# A minibinder for a DUF2059 domain-containing protein

The target was a DUF2059 domain-containing protein from Gammaproteobacteria.

Target sequence: MKQLILPLMLLASSPVTMAQEAPIDEMFRVMSMDKQLTGGFEAMLPIVDQITMQNKLDENAKEELKSIFRSWFEQDLEHEKMLNDLKALYMQIFSNSEIREITQFYQSPVGKKFLDNSAFLMQKGAQIGMQEAQSKQFLLMERVKPFLDRHKTDN

Starting binder sequence: SLRAIAYAEALSSRPFMSFLEIILVVSFILQKIREAEENGEDVEEAEEKAEEEAQEIMDDFNEAMDDYQEDIIEAAKEDREQ

Here is the predicted structure of the unmutated complex.
Amino acid sequence: MKQLILPLMLLASSPVTMAQEAPIDEMFRVMSMDKQLTGGFEAMLPIVDQITMQNKLDENAKEELKSIFRSWFEQDLEHEKMLNDLKALYMQIFSNSEIREITQFYQSPVGKKFLDNSAFLMQKGAQIGMQEAQSKQFLLMERVKPFLDRHKTDN
Amino acid sequence: SLRAIAYAEALSSRPFMSFLEIILVVSFILQKIREAEENGEDVEEAEEKAEEEAQEIMDDFNEAMDDYQEDIIEAAKEDREQ
């Protein structure tokens, strides 16, 4: 009876099944790229609050707008296609050996910490960039004005 | 290597830049509609014009991001050849 159990357990844990994952697929699994995509999108939604303050939307309208963005992201965007296109892009740049190096970094303690905080860093980085850009908008407009004047069409 | 990680992070950021772009474009359109309402202007005309301007901005942004990605691909190929 115990000998029959051992062969079954060996078949269920065959190393061949574990050894067949392509390097790019392993990298995306280790990085949880599906969760990074979703988490990164959700991290951008609070930016609506900062932008819509200038548009004087009330709190209900802000939440409605966020819900519209979520529905578009969840229902209209092709998530598997985006992930597959990203894999193809990585493979244009990186060899399988380099993909394994990237994977090993994200399996390290600091790599895992980076992944765990990736959405937070993305959100705060976007806020920092927007705040700086908004505070310097008049300087950008001073640079852009001559370009607009050169490309102004007569009406 | 650190260089490979840097290229990987740059490539991973493209979808999020597109999400931010869309959020900013919708906000731009809403701002133009509100300004037209406050000024007593034709709101439908202001919305249509804002949508046309937003489409041009989005097209230019996407082209720039495509060029940036191709520059990354070329730089990585040159590094491998050295």
């Amino acid at each position: 009876m115990k000998q029959l159990i051992l062969p079954l357990m060996l078949l269920a844990s065959s190393p061949v099944t574990m050894a067949q994952e392509a390097p790019i697929d392993e990298m995306f699994r280790v990085m949880s790229m599906d969760k990074q995509l979703t988490g990164g999108f959700e991290a951008m939604l609070p930016i609506v609050d900062q932008i819509t303050m200038q548009n004087k939307l009330d709190e209900n309208a802000k939440e409605e707008l966020k819900s519209i963005f979520r529905s578009w992201f969840e229902q209209d965007l092709e998530h598997e296609k985006m992930l597959n296109d990203l894999k193809a892009l990585y493979m244009q740049i990186f060899s399988n050996s380099e993909i394994r190096e990237i994977t090993q970094f994200y399996q390290s303690p600091v790599g895992k910490k980076f992944l765990d905080n990736s959405a937070f860093l993305m959100q705060k980085g976007a806020q920092i960039g927007m705040q700086e850009a908004q505070s310097k908008q008049f300087l950008l407009m001073e640079r852009v004005k001559p370009f607009l004047d050169r490309h102004k069409t007569d009406n | 290597s650190l260089r490979a990680i840097a290229y990987a992070e740059a490539l991973s950021s493209r979808p999020f830049m597109s999400f931010l772009e869309i959020i900013l474009v919708v906000s731009f359109i809403l701002q133009k509609i509100r300004e037209a309402e406050e000024n007593g202007e034709d709101v439908e005309e202001a919305e249509e014009k804002a949508e046309e301007e937003a489409q041009e901005i989005m097209d230019d942004f996407n082209e720039a991001m495509d060029d940036y990605q191709e520059d990354i691909i070329e730089a990585a190929k040159e590094d491998r050849e050295q």

Every structure and binding outcome described here was computed rather than measured.

## The central aromatics and the N-terminal end

The first mutant, F19L, changed a residue in the binder's first helix whose ring lay among target Leu37, Phe41, Trp72, Phe73 and Leu77. Computed binding went down from that of the starting design, and Phe19 stayed. The mutant could not be placed reliably on the target. Leucine was probably too small to fill this aromatic-rich pocket.

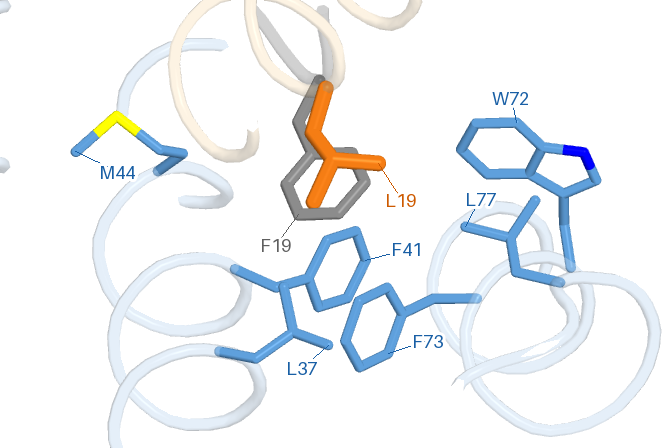
F19L, with the old side chain in gray, the new one in orange, and target Leu37, Phe41, Trp72, Phe73 and Leu77 in blue. Only one of the repeated predictions is pictured each time, with dashes for its possible hydrogen bonds; the description keeps to bonds found in a majority of the models.

L11I altered a binder leucine that rested against target Leu89 and Ile93. Predicted binding was about the same, so the replacement was not adopted. Ile11 kept those neighbors and added target Tyr90, while binder Arg80 lost its salt bridge to target Glu98. The patch seemed to accept either hydrophobic isomer.

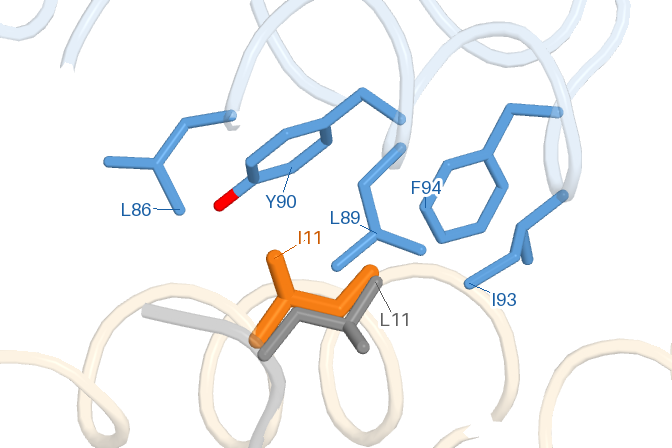
L11I beside target Leu89, Tyr90 and Ile93.

In F16M, methionine replaced a binder ring that touched target Gln36, Leu37, Gly40 and Met122. Computed binding held level, and Phe16 remained. Met16 reached only Gly40 and Met122, but nearby binder residues gained contacts with target Tyr90 and Ile102, which may have made up the difference.

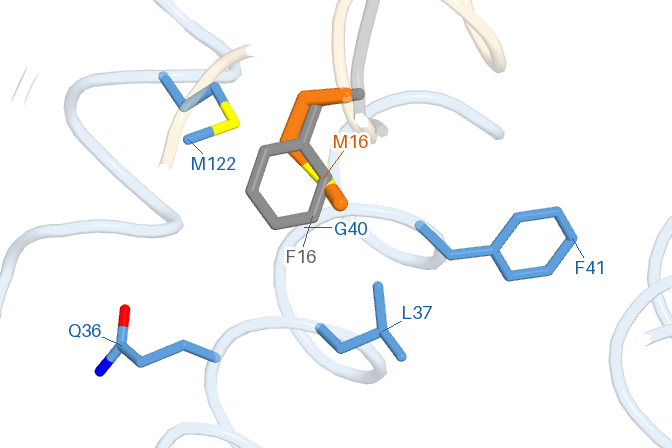
F16M with target Gln36, Leu37, Gly40 and Met122.

Near the binder's N-terminus, A4K replaced an alanine that sat against target Ile102. This mutant was predicted to bind more tightly and became the best design so far. Lys4 lay along target Phe94 and Glu98 and formed salt bridges with Glu98 and Glu101. Pairing with these acids likely outweighed the loss of a backbone hydrogen bond between binder Ser1 and target Glu101.

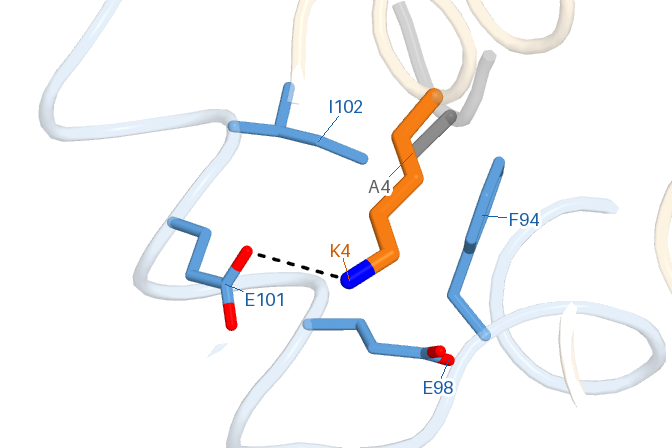
A4K among target Phe94, Glu98, Glu101 and Ile102.

## Along the first helix and across to the second

L30S changed a binder leucine that only grazed target Asn55, Leu57 and Leu65. Computed binding fell sharply, and the replacement was dropped. No dependable bound structure emerged. The leucine's light contacts did not explain so large an effect, though it may have sheltered the target leucines or steadied its own helix.

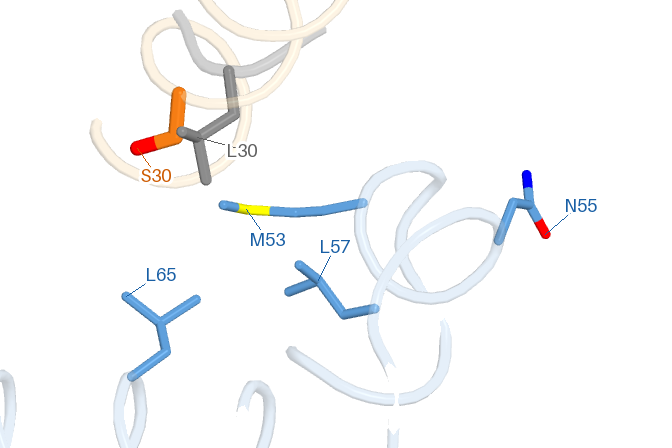
L30S near target Asn55, Leu57 and Leu65.

With V26L, the binder side chain facing target Phe69 grew by one carbon. The mutant was predicted to bind much more weakly, so Val26 was kept. Its position on the target was uncertain; possibly the longer leucine did not fit a space that suited valine.

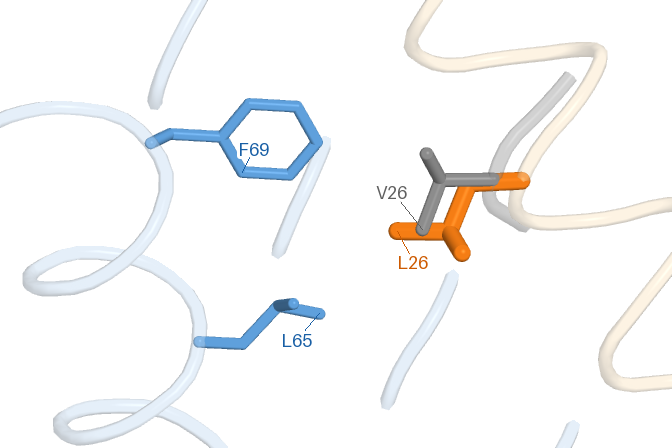
V26L opposite target Leu65 and Phe69.

E9R reversed the charge of a binder glutamate that hydrogen-bonded to target Tyr106 and leaned on Phe114. Computed binding went down, and Glu9 stayed. The modelled complex was too uncertain to show new contacts, but arginine's side chain cannot accept a hydrogen bond from tyrosine as a carboxylate can, which may have mattered.

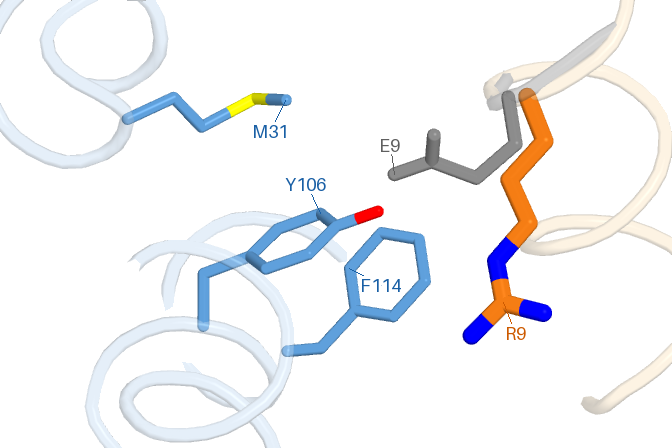
E9R with target Met31, Tyr106 and Phe114.

Binder Leu20 was in contact with target Met44 and Ile47 before L20A shortened it to a methyl group. Much weaker binding was predicted, and the leucine was retained. The mutant had no clear binding mode, perhaps because alanine left a gap in the hydrophobic seam between the proteins.

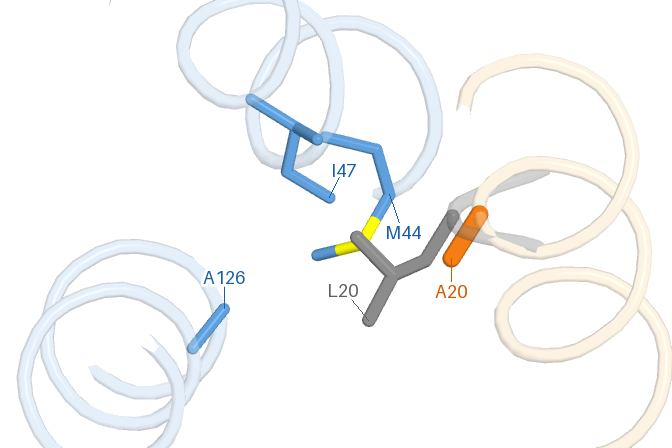
L20A beside target Met44, Ile47 and Ala126.

On the binder's second helix, I73T replaced an isoleucine that touched target Ile93. Computed binding decreased, leaving the best design so far unchanged. Thr73 still reached Ile93, but its smaller, more polar side chain probably covered that hydrophobic surface less well.

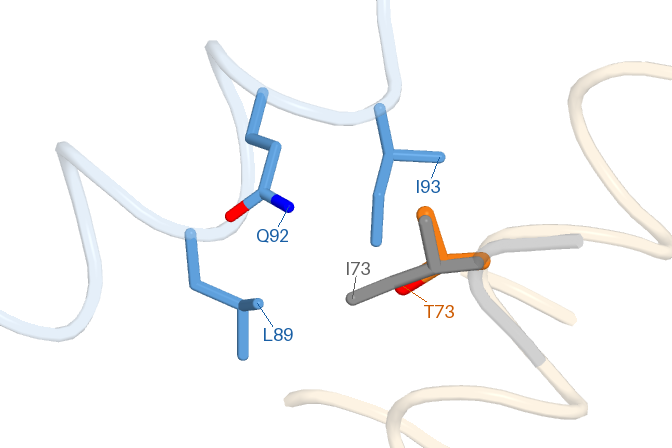
I73T facing target Leu89, Gln92 and Ile93.

## The stretch facing target Tyr106, Ser118 and Met122

S12R put a long, charged side chain in place of a first-helix serine that just brushed target Leu86 and Tyr90. Computed binding went up, and S12R joined A4K in the best design so far. Arg12 lay against target Met31 and Met33 and hydrogen-bonded to Gln36 and Ser118. Arginine apparently spanned a space that serine could not, offering an aliphatic stem for packing and a polar tip for hydrogen bonds.

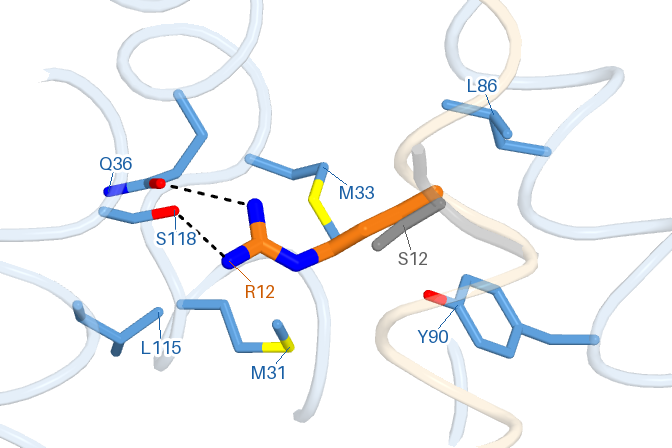
S12R among target Met31, Met33, Gln36, Leu86, Tyr90 and Ser118.

E9S shortened the binder glutamate that engaged target Tyr106 and Phe114. The mutant was predicted to bind far more weakly and was set aside. Ser9 made no lasting contact with the target. Together with E9R, this suggested that the site needed both reach and a hydrogen-bond acceptor.

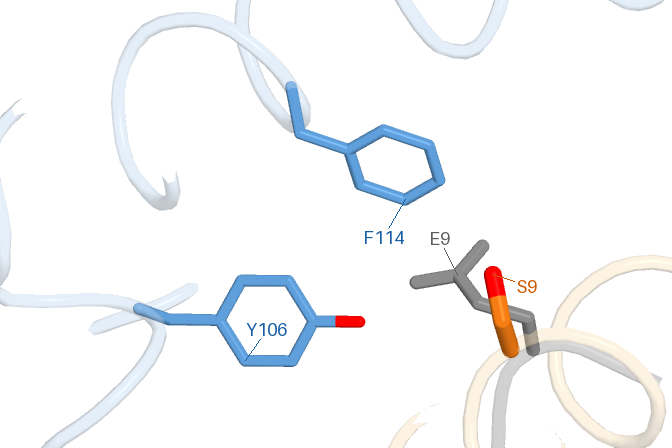
E9S next to target Tyr106 and Phe114.

F16P exchanged the binder ring lying over target Gln36, Leu37, Gly40 and Met122 for proline. Computed binding declined, and Phe16 was kept. Pro16 held on to Gly40 and Met122, just as methionine had without penalty, so the cost may have come from proline's short reach or its tendency to distort helices.

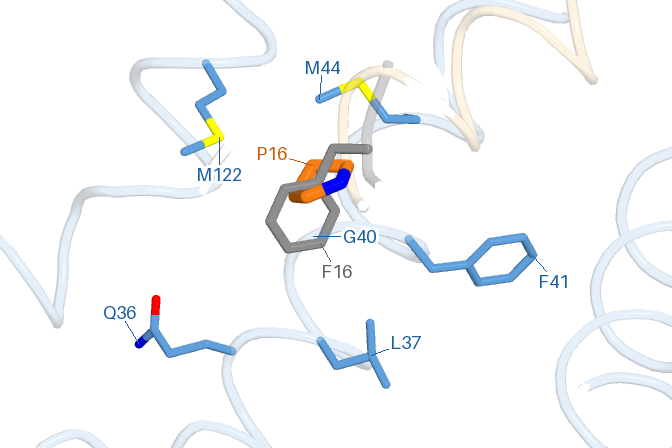
F16P with target Gln36, Leu37, Gly40 and Met122.

## The edges of the interface

L30D introduced an acid where binder Leu30 lightly touched target Asn55 and Leu65. Weaker binding was predicted, and the replacement was not kept. Asp30 skimmed target Leu57, which binder Arg34 now also contacted. Since serine had lowered computed binding too, the position seemed to prefer a hydrophobic, helix-favoring residue.

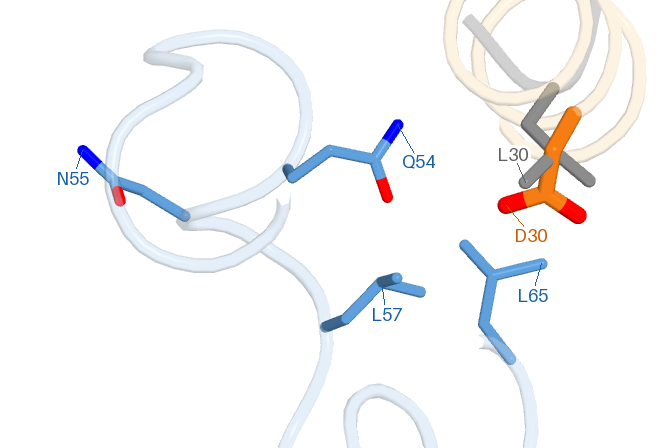
L30D near target Asn55, Leu57 and Leu65.

I73T was then tried in the design carrying Arg12, where binder Ile73 met both Leu89 and Ile93 of the target. Computed binding again went down, and isoleucine stayed. Thr73 touched only Ile93, consistent with this patch needing a larger nonpolar partner.

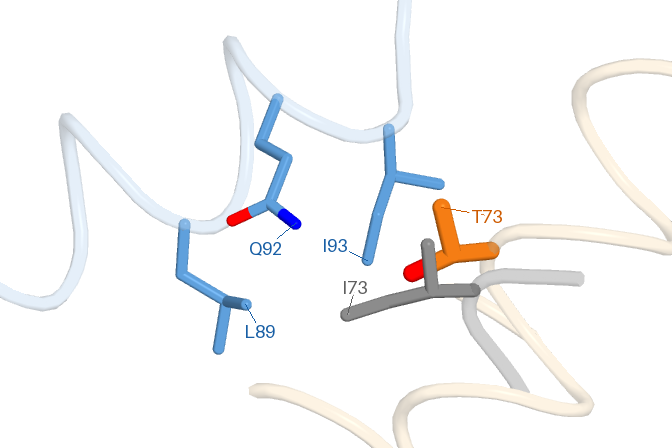
I73T alongside target Leu89, Gln92 and Ile93.

S27G removed the side chain of a first-helix serine that rested on target Ile51. Computed binding rose sharply, making this mutant the best design so far. Gly27 made only faint contact with target Ile51 and Asn55. Farther away, binder Glu9 gained a hydrogen bond to target Ser118, while binder Arg12 reached target Leu86 and traded its hydrogen bond to Gln36 for one to the Leu115 backbone. The local contacts did not explain the gain; removing the side chain may have let the whole helix settle more favorably.

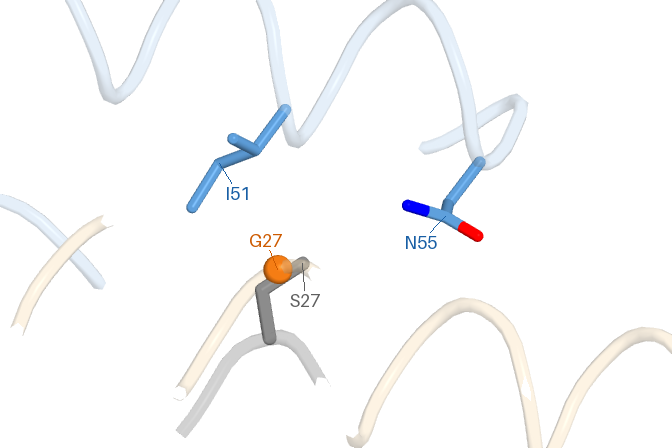
S27G opposite target Ile51 and Asn55.

## The pocket between target Met33 and Ser118

R12S restored the original serine in place of the binder arginine, which touched target Met33 and Leu86 and hydrogen-bonded to Ser118 and the Leu115 backbone. Predicted binding became much weaker, so Arg12 remained. Ser12 scarcely reached target Met33, Leu86 and Tyr90, and binder Glu9 lost its bond to target Ser118. The arginine thus appeared to support neighboring contacts as well as its own.

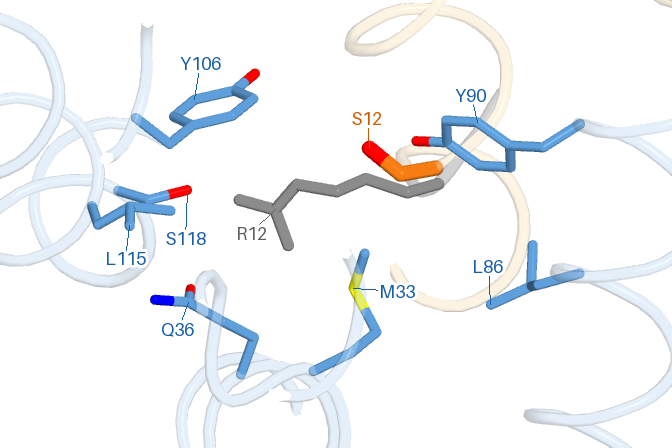
R12S among target Met33, Leu86, Tyr90, Leu115 and Ser118.

R12V placed a short, branched side chain where the same arginine bridged target Met33, Leu86, Leu115 and Ser118. Computed binding dropped steeply, and the mutant was discarded. Val12 contacted only Met33, and the bond from binder Glu9 to target Ser118 again disappeared. A small hydrophobic contact was apparently no substitute for arginine's length and polar tip.

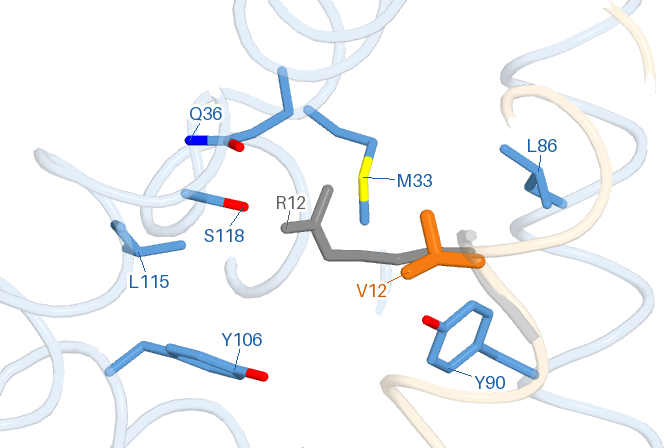
R12V with target Met33, Leu86, Leu115 and Ser118.

## The interface as a whole

The best design overall carried A4K, S12R and S27G. It was predicted to bind far more tightly than the starting design, and its interface was modelled with confidence.

Final binder sequence: SLRKIAYAEALRSRPFMSFLEIILVVGFILQKIREAEENGEDVEEAEEKAEEEAQEIMDDFNEAMDDYQEDIIEAAKEDREQ

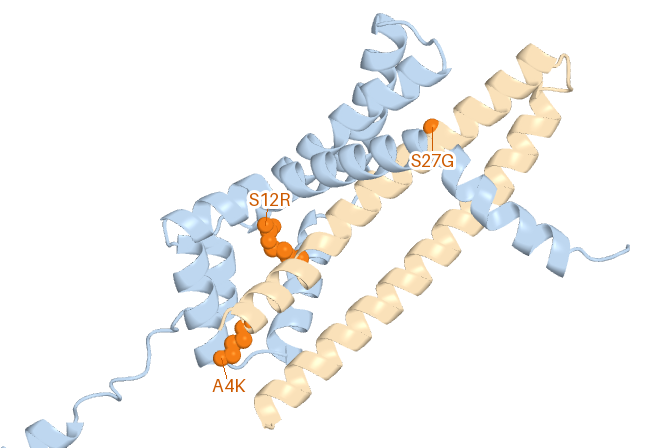
The final complex, with the target in pale blue, the binder in pale orange and the side chains that differ from the start as orange spheres.

The predictions favored a hydrophobic face along the binder's first helix: an aromatic ring at position 19 for the pocket around target Phe41 and Trp72, leucine at 20 and 30, and compact valine at 26. Binder position 11 tolerated isoleucine and position 16 methionine, while glycine was much preferred to serine at 27. On the second helix, nonpolar Ile73 suited target Leu89 and Ile93.

Toward the binder's N-terminus, the predictions favored long, charged side chains matched to their partners: Lys4 for target Glu98 and Glu101, Glu9 for target Tyr106 and Ser118, and Arg12 for target Ser118 and the Leu115 backbone. They disfavored shortening binder positions 9, 12, 19 or 20, reversing the charge at 9, and placing leucine at 26, proline at 16 or polar residues at 30 and 73.